# Substitutions in an antibody Fv against a Bacteroidota four-helix bundle protein

The binder covered the C-terminal helix of a four-helix bundle protein from Bacteroidota, a surface where lysines alternate with hydrophobic side chains. It also reached a phenylalanine and an aspartate from earlier in the chain. All structures, and every gain, loss or lack of change described here, were estimated by computation rather than measured.

Target sequence: MHNYQELKIWQEGRKLVKEIYLISAGFPKEEMYGLTSQIRRAAVSVPSNIAEETGRASDVEFQRFLDFALGSLFELETQTILANDLEYLKTEDFERVSLMIKSLIKMIVKFKSIL

Starting Fv: VH: EVQLVQSGAEVKKPGASVKVSCKASGYTFAYHIIYWVRQAPGQGLEWIGEILPVNDNTNFNEKFKSRATLTVDTSTSTAYLELSSLRSEDTAVYYCARNATFDYWGQGTLVTVSS VL: DIQMTQSPSSLSASVGDRVTITCKASQNVQYGLAWFQQKPGKAPKGLIYSATRLYSGVPSRFSGSGSGTDFTLTISSLQPEDFATYYCQQAISDPITFGQGTKVEIK

Folding the sequences together gives this model.
Amino acid sequence: MHNYQELKIWQEGRKLVKEIYLISAGFPKEEMYGLTSQIRRAAVSVPSNIAEETGRASDVEFQRFLDFALGSLFELETQTILANDLEYLKTEDFERVSLMIKSLIKMIVKFKSIL
Amino acid sequence: EVQLVQSGAEVKKPGASVKVSCKASGYTFAYHIIYWVRQAPGQGLEWIGEILPVNDNTNFNEKFKSRATLTVDTSTSTAYLELSSLRSEDTAVYYCARNATFDYWGQGTLVTVSS
Amino acid sequence: DIQMTQSPSSLSASVGDRVTITCKASQNVQYGLAWFQQKPGKAPKGLIYSATRLYSGVPSRFSGSGSGTDFTLTISSLQPEDFATYYCQQAISDPITFGQGTKVEIK
Repeated sequence: MHNYQELKIWQEGRKLVKEIYLISAGFPKEEMYGLTSQIRRAAVSVPSNIAEETGRASDVEFQRFLDFALGSLFELETQTILANDLEYLKTEDFERVSLMIKSLIKMIVKFKSIL
Repeated sequence: EVQLVQSGAEVKKPGASVKVSCKASGYTFAYHIIYWVRQAPGQGLEWIGEILPVNDNTNFNEKFKSRATLTVDTSTSTAYLELSSLRSEDTAVYYCARNATFDYWGQGTLVTVSS
Repeated sequence: DIQMTQSPSSLSASVGDRVTITCKASQNVQYGLAWFQQKPGKAPKGLIYSATRLYSGVPSRFSGSGSGTDFTLTISSLQPEDFATYYCQQAISDPITFGQGTKVEIK
């Protein structure tokens, strides 16, 4: 098992990806190459950037990839808000995913501070 | 250069509420978690809760969860702790601190609860 | 909850002495342990973070060691300004917890 798979931030990123795929499956087919593709790409980038850091020799590189993951989370949060504005999401799904995103942002910020 | 400056001492009666402020300067306020701890006279340190300013995400020690409210004002770089239903046991110095390592501390705010 | 237990609760030492304070965590906290110094009437001040790293401006006579559950703060040559209470802290797992403190008195 790789070291990054033991990180709670990676595990929560993985759960978030699953949730984004589930809620975006209900988006209009017209969005297949629009918002659906964009939101899924942003979600996948989160755990992907966390996994990239485990190959780095220095804390500086590690923090850089965590910053990339944070950037993806802010992008994802924006896209989730846009999807809600367009009425693509049930209220309960929007609230659940929004909380997951905000919590993971704080978890990554917290993890960065102890490096 | 990093500073956390807290509001002045408070004297309260049991059952009242208190709101302590913590003004931050010298760093990017939005992306560093603010922690609140307290220290009763002659006692050790006790964690109350934490808030991430960029998205208002919070966690609390269960002991305080029903009575504590954490907020931020990012336009003034100020964090707030409000503690309600005060008891004499809440007499303590209340501190704000930055990051999970508590790398910078406010000067403390004495809250005295007396009948 | 992860309990942090410090030893000793207090000690008296002379200027120039080597002082060692220990902290045991009830669960593995990896390297996620910090040490703080608090003088009477003052806010705590960070000494060591991530078990071994000095905060900026902390004299080199302070050092930290350990990982997992057993940690040590060492003052290699005690100075008069080191009279204080020392706390360990973990922030890996909520709730954040502190040791009960070790009071260092200088003779």

Binder residues are marked HC (heavy chain) or LC (light chain), and numbering is sequential along each chain. Each variant was made from the running best, initially the starting Fv, and compared with it.

## HC Ile33Glu

HC Ile33, in CDR-H1, lay against target Lys106, Val109 and Lys110. With glutamate there, computed binding went down sharply, and the complex could not be modelled reliably. Although lysines were nearby, the site probably needed a nonpolar partner for the valine and the lysines' hydrocarbon stems.

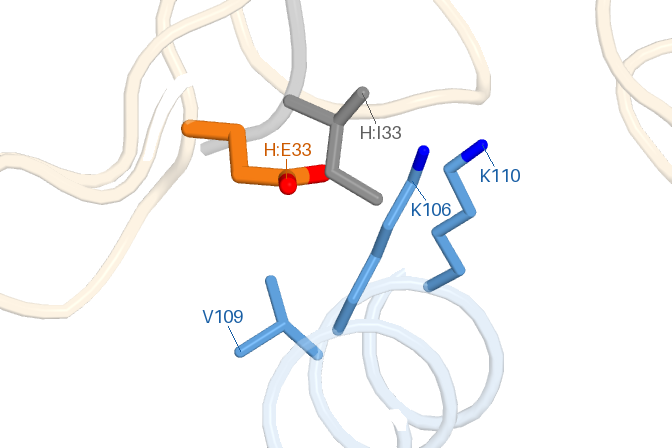
HC Ile33Glu with target Lys106, Val109 and Lys110, showing the old side chain in gray, the new one in orange and target residues in blue. Dashes in these pictures mark polar contacts in a single prediction; the text goes by what most predictions agree on, which may be fewer bonds.

## HC Asn59Val

HC Asn59, in CDR-H2, only grazed target Lys106. The valine variant ranked worse. Valine grazed the same lysine, so the contacts did not explain the loss, though an amide may suit the neighborhood of a charged group better.

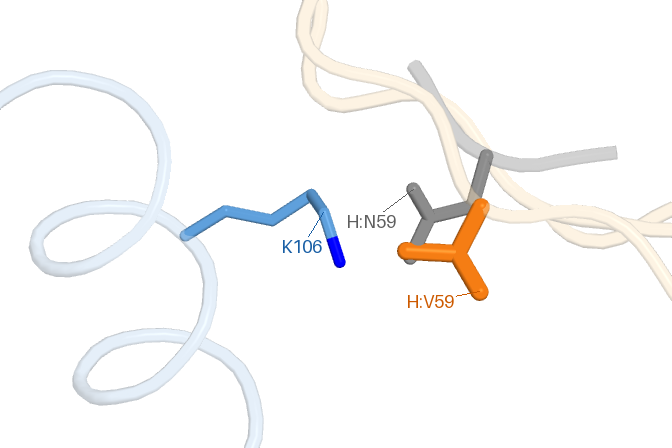
HC Asn59Val with target Lys106.

## HC Asn57Val

HC Asn57, also in CDR-H2, rested against target Lys102 and Lys106. The predicted effect of valine was positive, and this variant became the running best. Valine kept both contacts, while target Lys106 gained packing from HC Glu50 and a hydrogen bond from HC Asn59. A small hydrophobic group may have fitted the lysine stems better and helped to position Lys106.

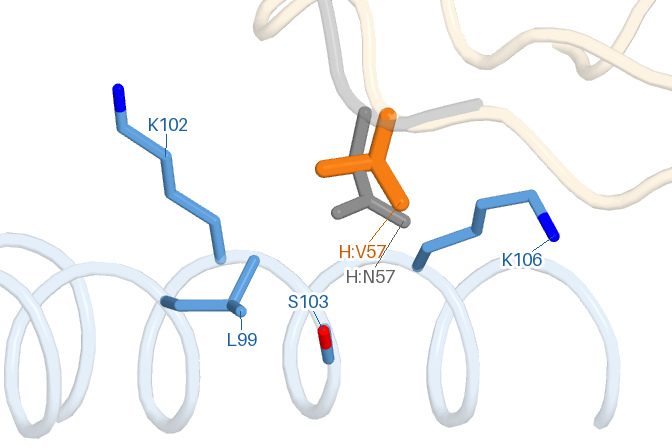
HC Asn57Val with target Leu99, Lys102, Ser103 and Lys106.

## HC Thr101Glu

HC Thr101, in CDR-H3, contacted target Ile114. The glutamate variant was expected to be a much weaker binder, and no dependable binding mode emerged. A longer, negatively charged side chain was probably a poor match for the isoleucine and the backbone carbonyls at the end of the helix.

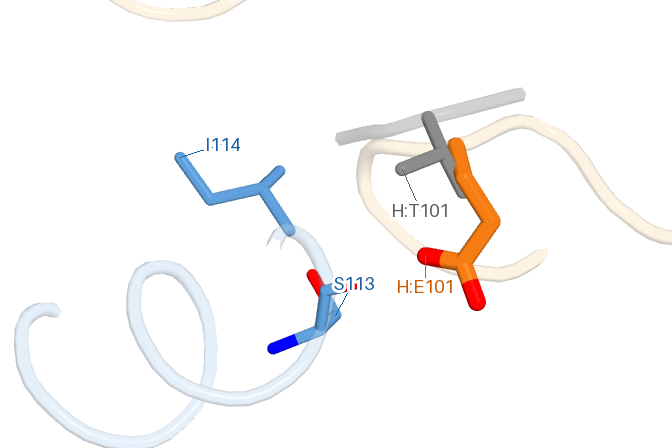
HC Thr101Glu with target Ser113 and Ile114.

## LC Asp94Glu

LC Asp94, in CDR-L3, formed a salt bridge with target Lys110. Lengthening it to glutamate left computed binding about the same, and aspartate was retained. The salt bridge persisted, presumably because the flexible lysine could meet either acid.

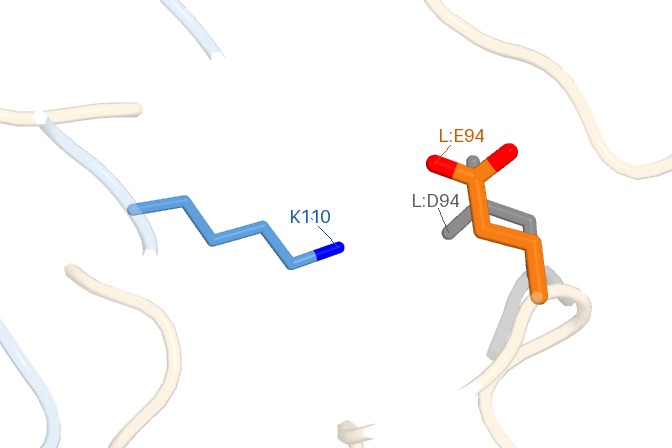
LC Asp94Glu with target Lys110.

## HC Leu52Ser

HC Leu52, in CDR-H2, covered target Ile105, Lys106 and Val109. Its replacement by serine had a strongly negative predicted effect, leaving the Fv's placement uncertain. Serine was likely too small and polar to cover this hydrophobic stretch of helix.

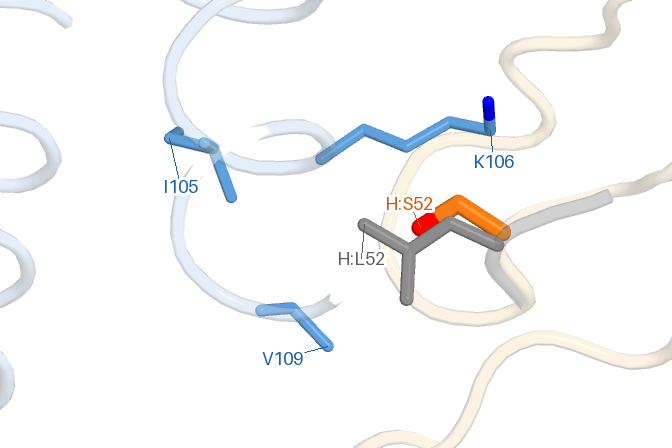
HC Leu52Ser, laid onto the earlier design's pose, with target Ile105, Lys106 and Val109.

## HC Ile33Ser and LC Ile92Leu

This variant put serine in place of HC Ile33, which met target Lys106, Val109 and Lys110, and leucine in place of LC Ile92, a CDR-L3 residue that brushed target Ile114. It ranked far worse and gave no trustworthy complex. Lost hydrophobic bulk at HC position 33 was a plausible cause, but this variant alone could not separate the substitutions.

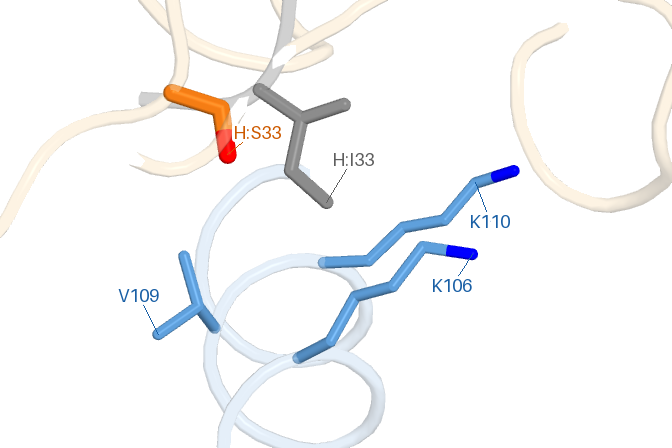
HC Ile33Ser with target Lys106, Val109 and Lys110.

## HC Ile33Trp

Tryptophan next replaced HC Ile33 at its site against target Lys106, Val109 and Lys110. Computed binding went down steeply, with no reliable pose. Hydrophobicity alone appeared insufficient, as the indole ring was probably too large for the space.

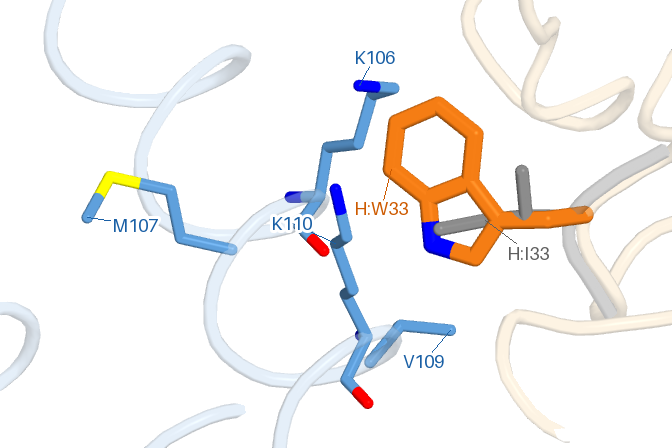
HC Ile33Trp, laid onto the earlier design's pose, with target Lys106, Met107, Val109 and Lys110.

## LC Tyr31Lys and LC Ala91Gly

LC Tyr31, in CDR-L1, had no lasting contact with the target, and LC Ala91, in CDR-L3, lightly touched target Lys110. With lysine and glycine in their respective places, the predicted effect was neutral, and neither was kept. Neither new residue engaged the target consistently, suggesting that these side chains were peripheral.

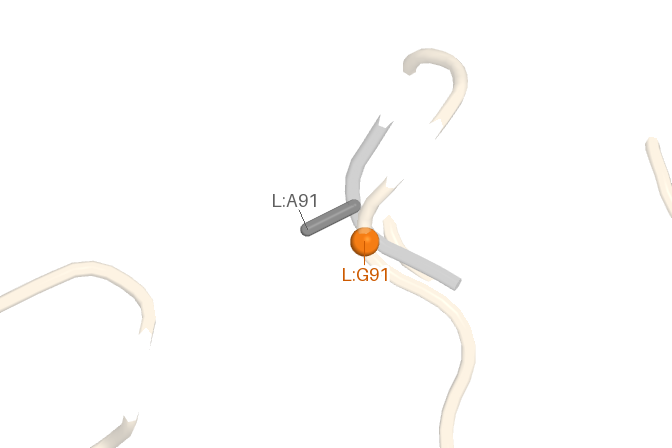
LC Ala91Gly, with no target residue close enough to be drawn.

## HC Thr101Asn and LC Arg53Lys

Asparagine replaced HC Thr101, which lay against target Ile114, and lysine replaced LC Arg53, a CDR-L2 residue salt-bridged to target Asp59. The variant was expected to be a stronger binder and became the running best with both substitutions.

HC Asn101 hydrogen-bonded to the backbone of target Ser113, and LC Lys53 preserved the salt bridge, while the hydrogen bond from HC Asn59 to target Lys106 was lost. A neutral amide can donate a hydrogen bond to a carbonyl, which glutamate ordinarily cannot. That may have helped, but neither substitution was tested alone.

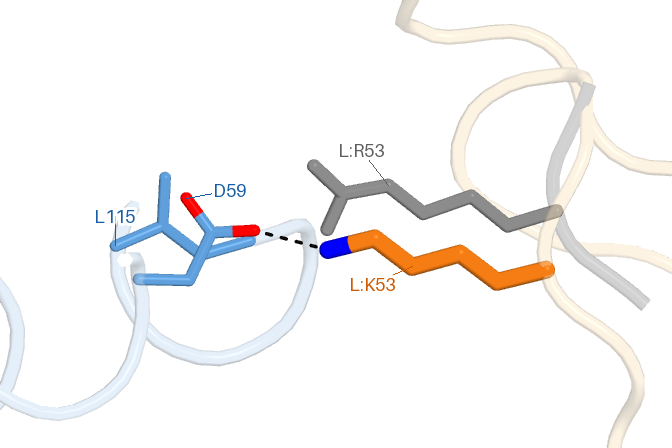
LC Arg53Lys with target Asp59 and Leu115.

## HC Leu52Tyr

HC Leu52, now contacting target Ile105 and Lys106, was exchanged for tyrosine. The variant ranked far worse and could not be placed on the target with confidence. Taken with the serine result, this suggested a need for a medium-sized aliphatic side chain, with the aromatic ring probably crowding the helix.

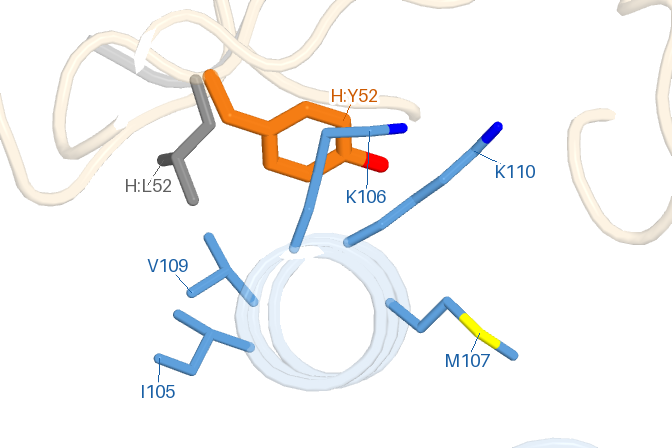
HC Leu52Tyr, laid onto the earlier design's pose, with target Ile105, Lys106, Met107, Val109 and Lys110.

## HC Glu50Gln

HC Glu50, in CDR-H2, formed salt bridges with target Lys106 and Lys110 and also lay along Lys110. Substituting glutamine sent computed binding far down. Glutamine only skimmed target Lys106, and hydrogen bonds gained from HC Asn59 to Lys106 and from the LC Ala91 backbone to target Lys110 did not compensate. Since glutamine is nearly the same shape as glutamate, the missing negative charge was the likely cause.

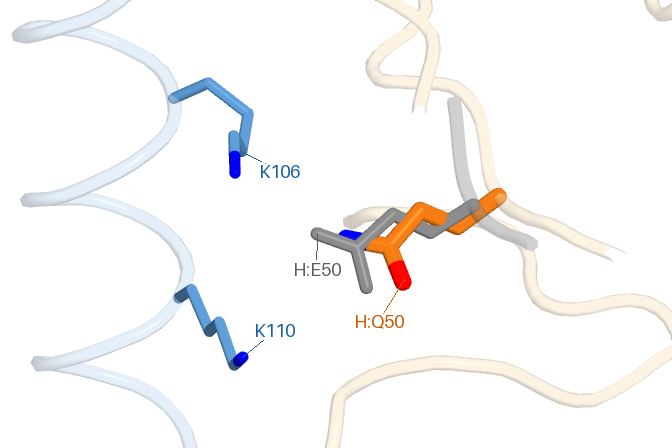
HC Glu50Gln with target Lys106 and Lys110.

## HC Ile33Thr

HC Ile33, still set against target Lys106, Val109 and Lys110, was changed to threonine. The predicted effect was large and negative, and the binding mode was unresolved. Threonine shares isoleucine's β-branching but is shorter and carries a hydroxyl, so branching apparently could not stand in for nonpolar volume.

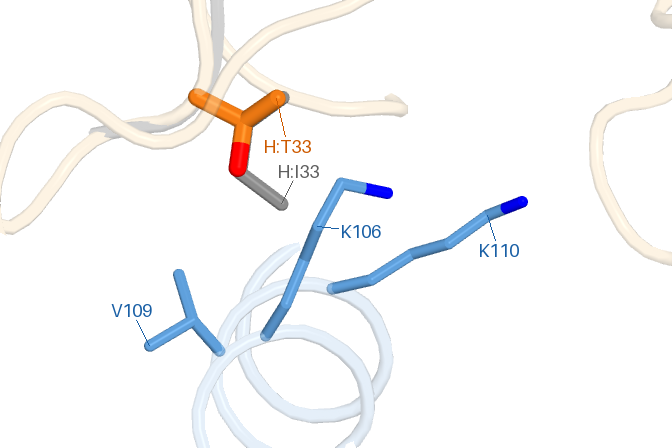
HC Ile33Thr with target Lys106, Val109 and Lys110.

## HC Val54Leu

HC Val54, in CDR-H2, made no consistent contact with the target. With leucine, computed binding went up, and the variant became the running best. Leucine reached target Phe74 and HC Tyr35 gained contact with target Lys110, although HC Leu52 lost its contact with target Ile105. The extra carbon probably let the side chain span the gap to the aromatic ring and extend the hydrophobic interface.

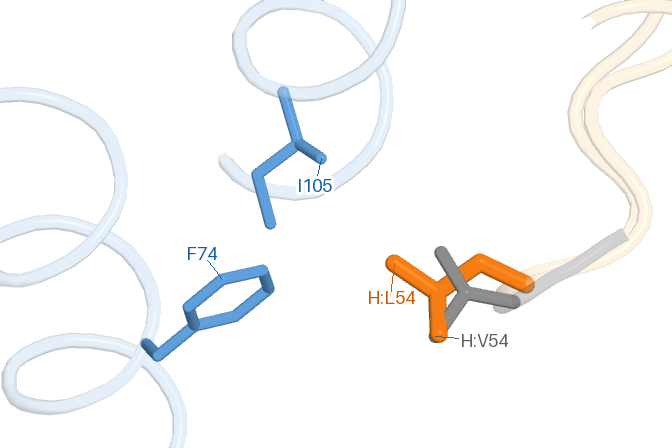
HC Val54Leu with target Phe74 and Ile105.

## HC Ile33Gln and HC Leu54Thr

Glutamine replaced HC Ile33, the neighbor of target Lys106, Val109 and Lys110, and threonine replaced HC Leu54, which touched target Phe74. A much weaker binder was expected, and no credible complex was obtained. Both substitutions put polar groups at hydrophobic contacts, so either or both could have been responsible.

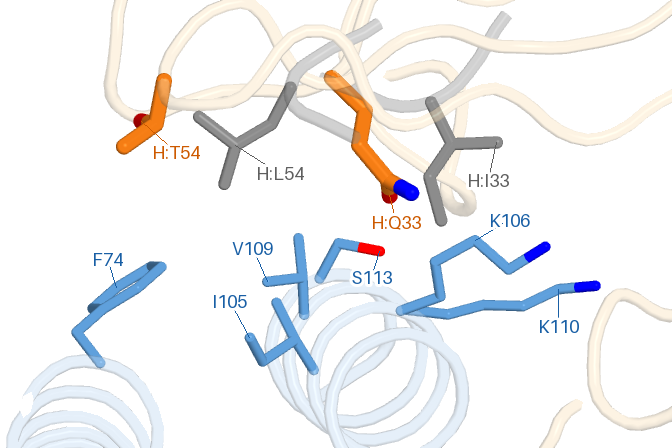
HC Ile33Gln and HC Leu54Thr with target Phe74, Ile105, Lys106, Val109, Lys110 and Ser113.

## LC Ile92Leu

LC Ile92, which by now sat against target Ile114, was changed to leucine on its own. The variant ranked about level with the running best and was not adopted. Leucine touched target Ile114 more lightly, apparently at little cost. Although the background had changed, this pointed to HC Ile33Ser as the source of the loss when the two were combined.

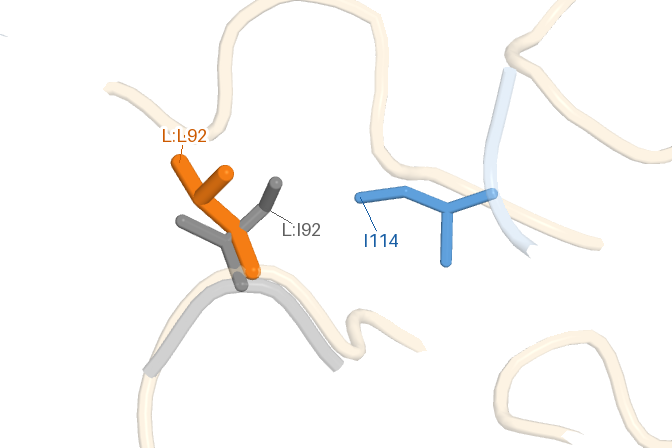
LC Ile92Leu with target Ile114.

## HC Ile33Leu

Leucine was placed at HC position 33, where isoleucine contacted target Lys106, Val109 and Lys110. Computed binding was essentially unchanged, and isoleucine stayed. Leucine met the same residues, though packing of HC Tyr35 on target Lys110 and of HC Glu50 on target Lys106 was lost. As the only tolerated replacement here, it supported a need for an aliphatic side chain of isoleucine's size.

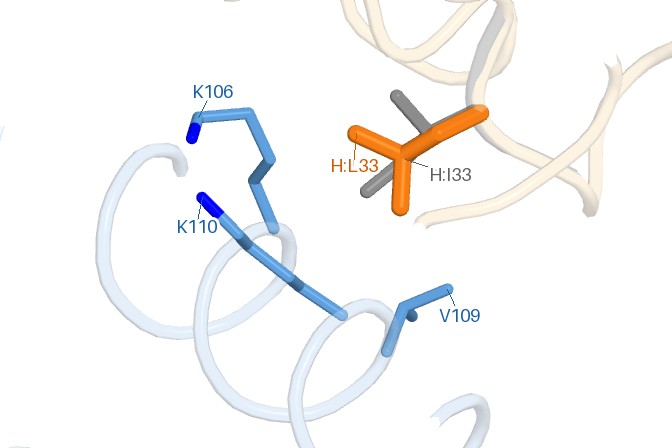
HC Ile33Leu with target Lys106, Val109 and Lys110.

## The final design

The best design overall carried HC Val54Leu, HC Asn57Val, HC Thr101Asn and LC Arg53Lys. It ranked far better than the starting Fv, and its interface was predicted with confidence. The hydrogen bond from HC Asn59 to target Lys106 was present again in this model.

Final Fv: VH: EVQLVQSGAEVKKPGASVKVSCKASGYTFAYHIIYWVRQAPGQGLEWIGEILPLNDVTNFNEKFKSRATLTVDTSTSTAYLELSSLRSEDTAVYYCARNANFDYWGQGTLVTVSS VL: DIQMTQSPSSLSASVGDRVTITCKASQNVQYGLAWFQQKPGKAPKGLIYSATKLYSGVPSRFSGSGSGTDFTLTISSLQPEDFATYYCQQAISDPITFGQGTKVEIK

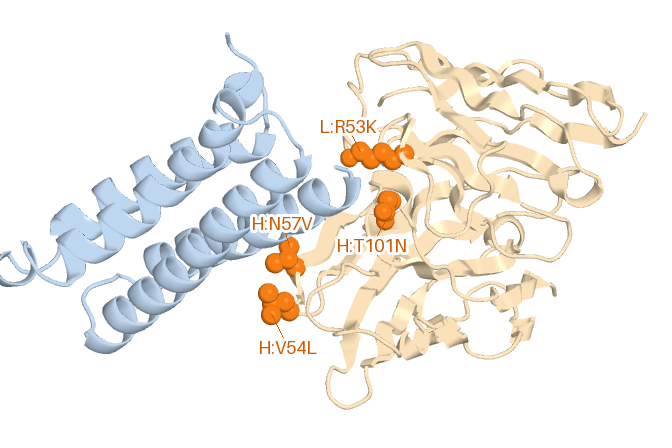
The whole final complex, with the target in pale blue, the binder in pale orange and side chains that differ from the start as orange spheres.

## What the target wants from a binder

The predictions favored treating target Lys106 and Lys110 as both charged and hydrophobic. Their ends paired with acids, namely glutamate at HC 50 and, for Lys110, aspartate or glutamate at LC 94. Their stems, together with target Val109, were best covered by isoleucine or leucine at HC 33, with leucine at HC 52 alongside Lys106.

Around this core, the predictions favored valine at HC 57 against target Lys102 and Lys106, leucine at HC 54 to reach target Phe74, and asparagine over valine at HC 59. Asparagine at HC 101, bonded to the target Ser113 backbone, and lysine at LC 53, paired with target Asp59, were favored as a combination. Either isoleucine or leucine served at LC 92 beside target Ile114.

The changes to avoid, by the same predictions, were small, polar, charged or bulky aromatic side chains at HC 33, serine or tyrosine at HC 52, loss of the charge at HC 50, and glutamate at HC 101.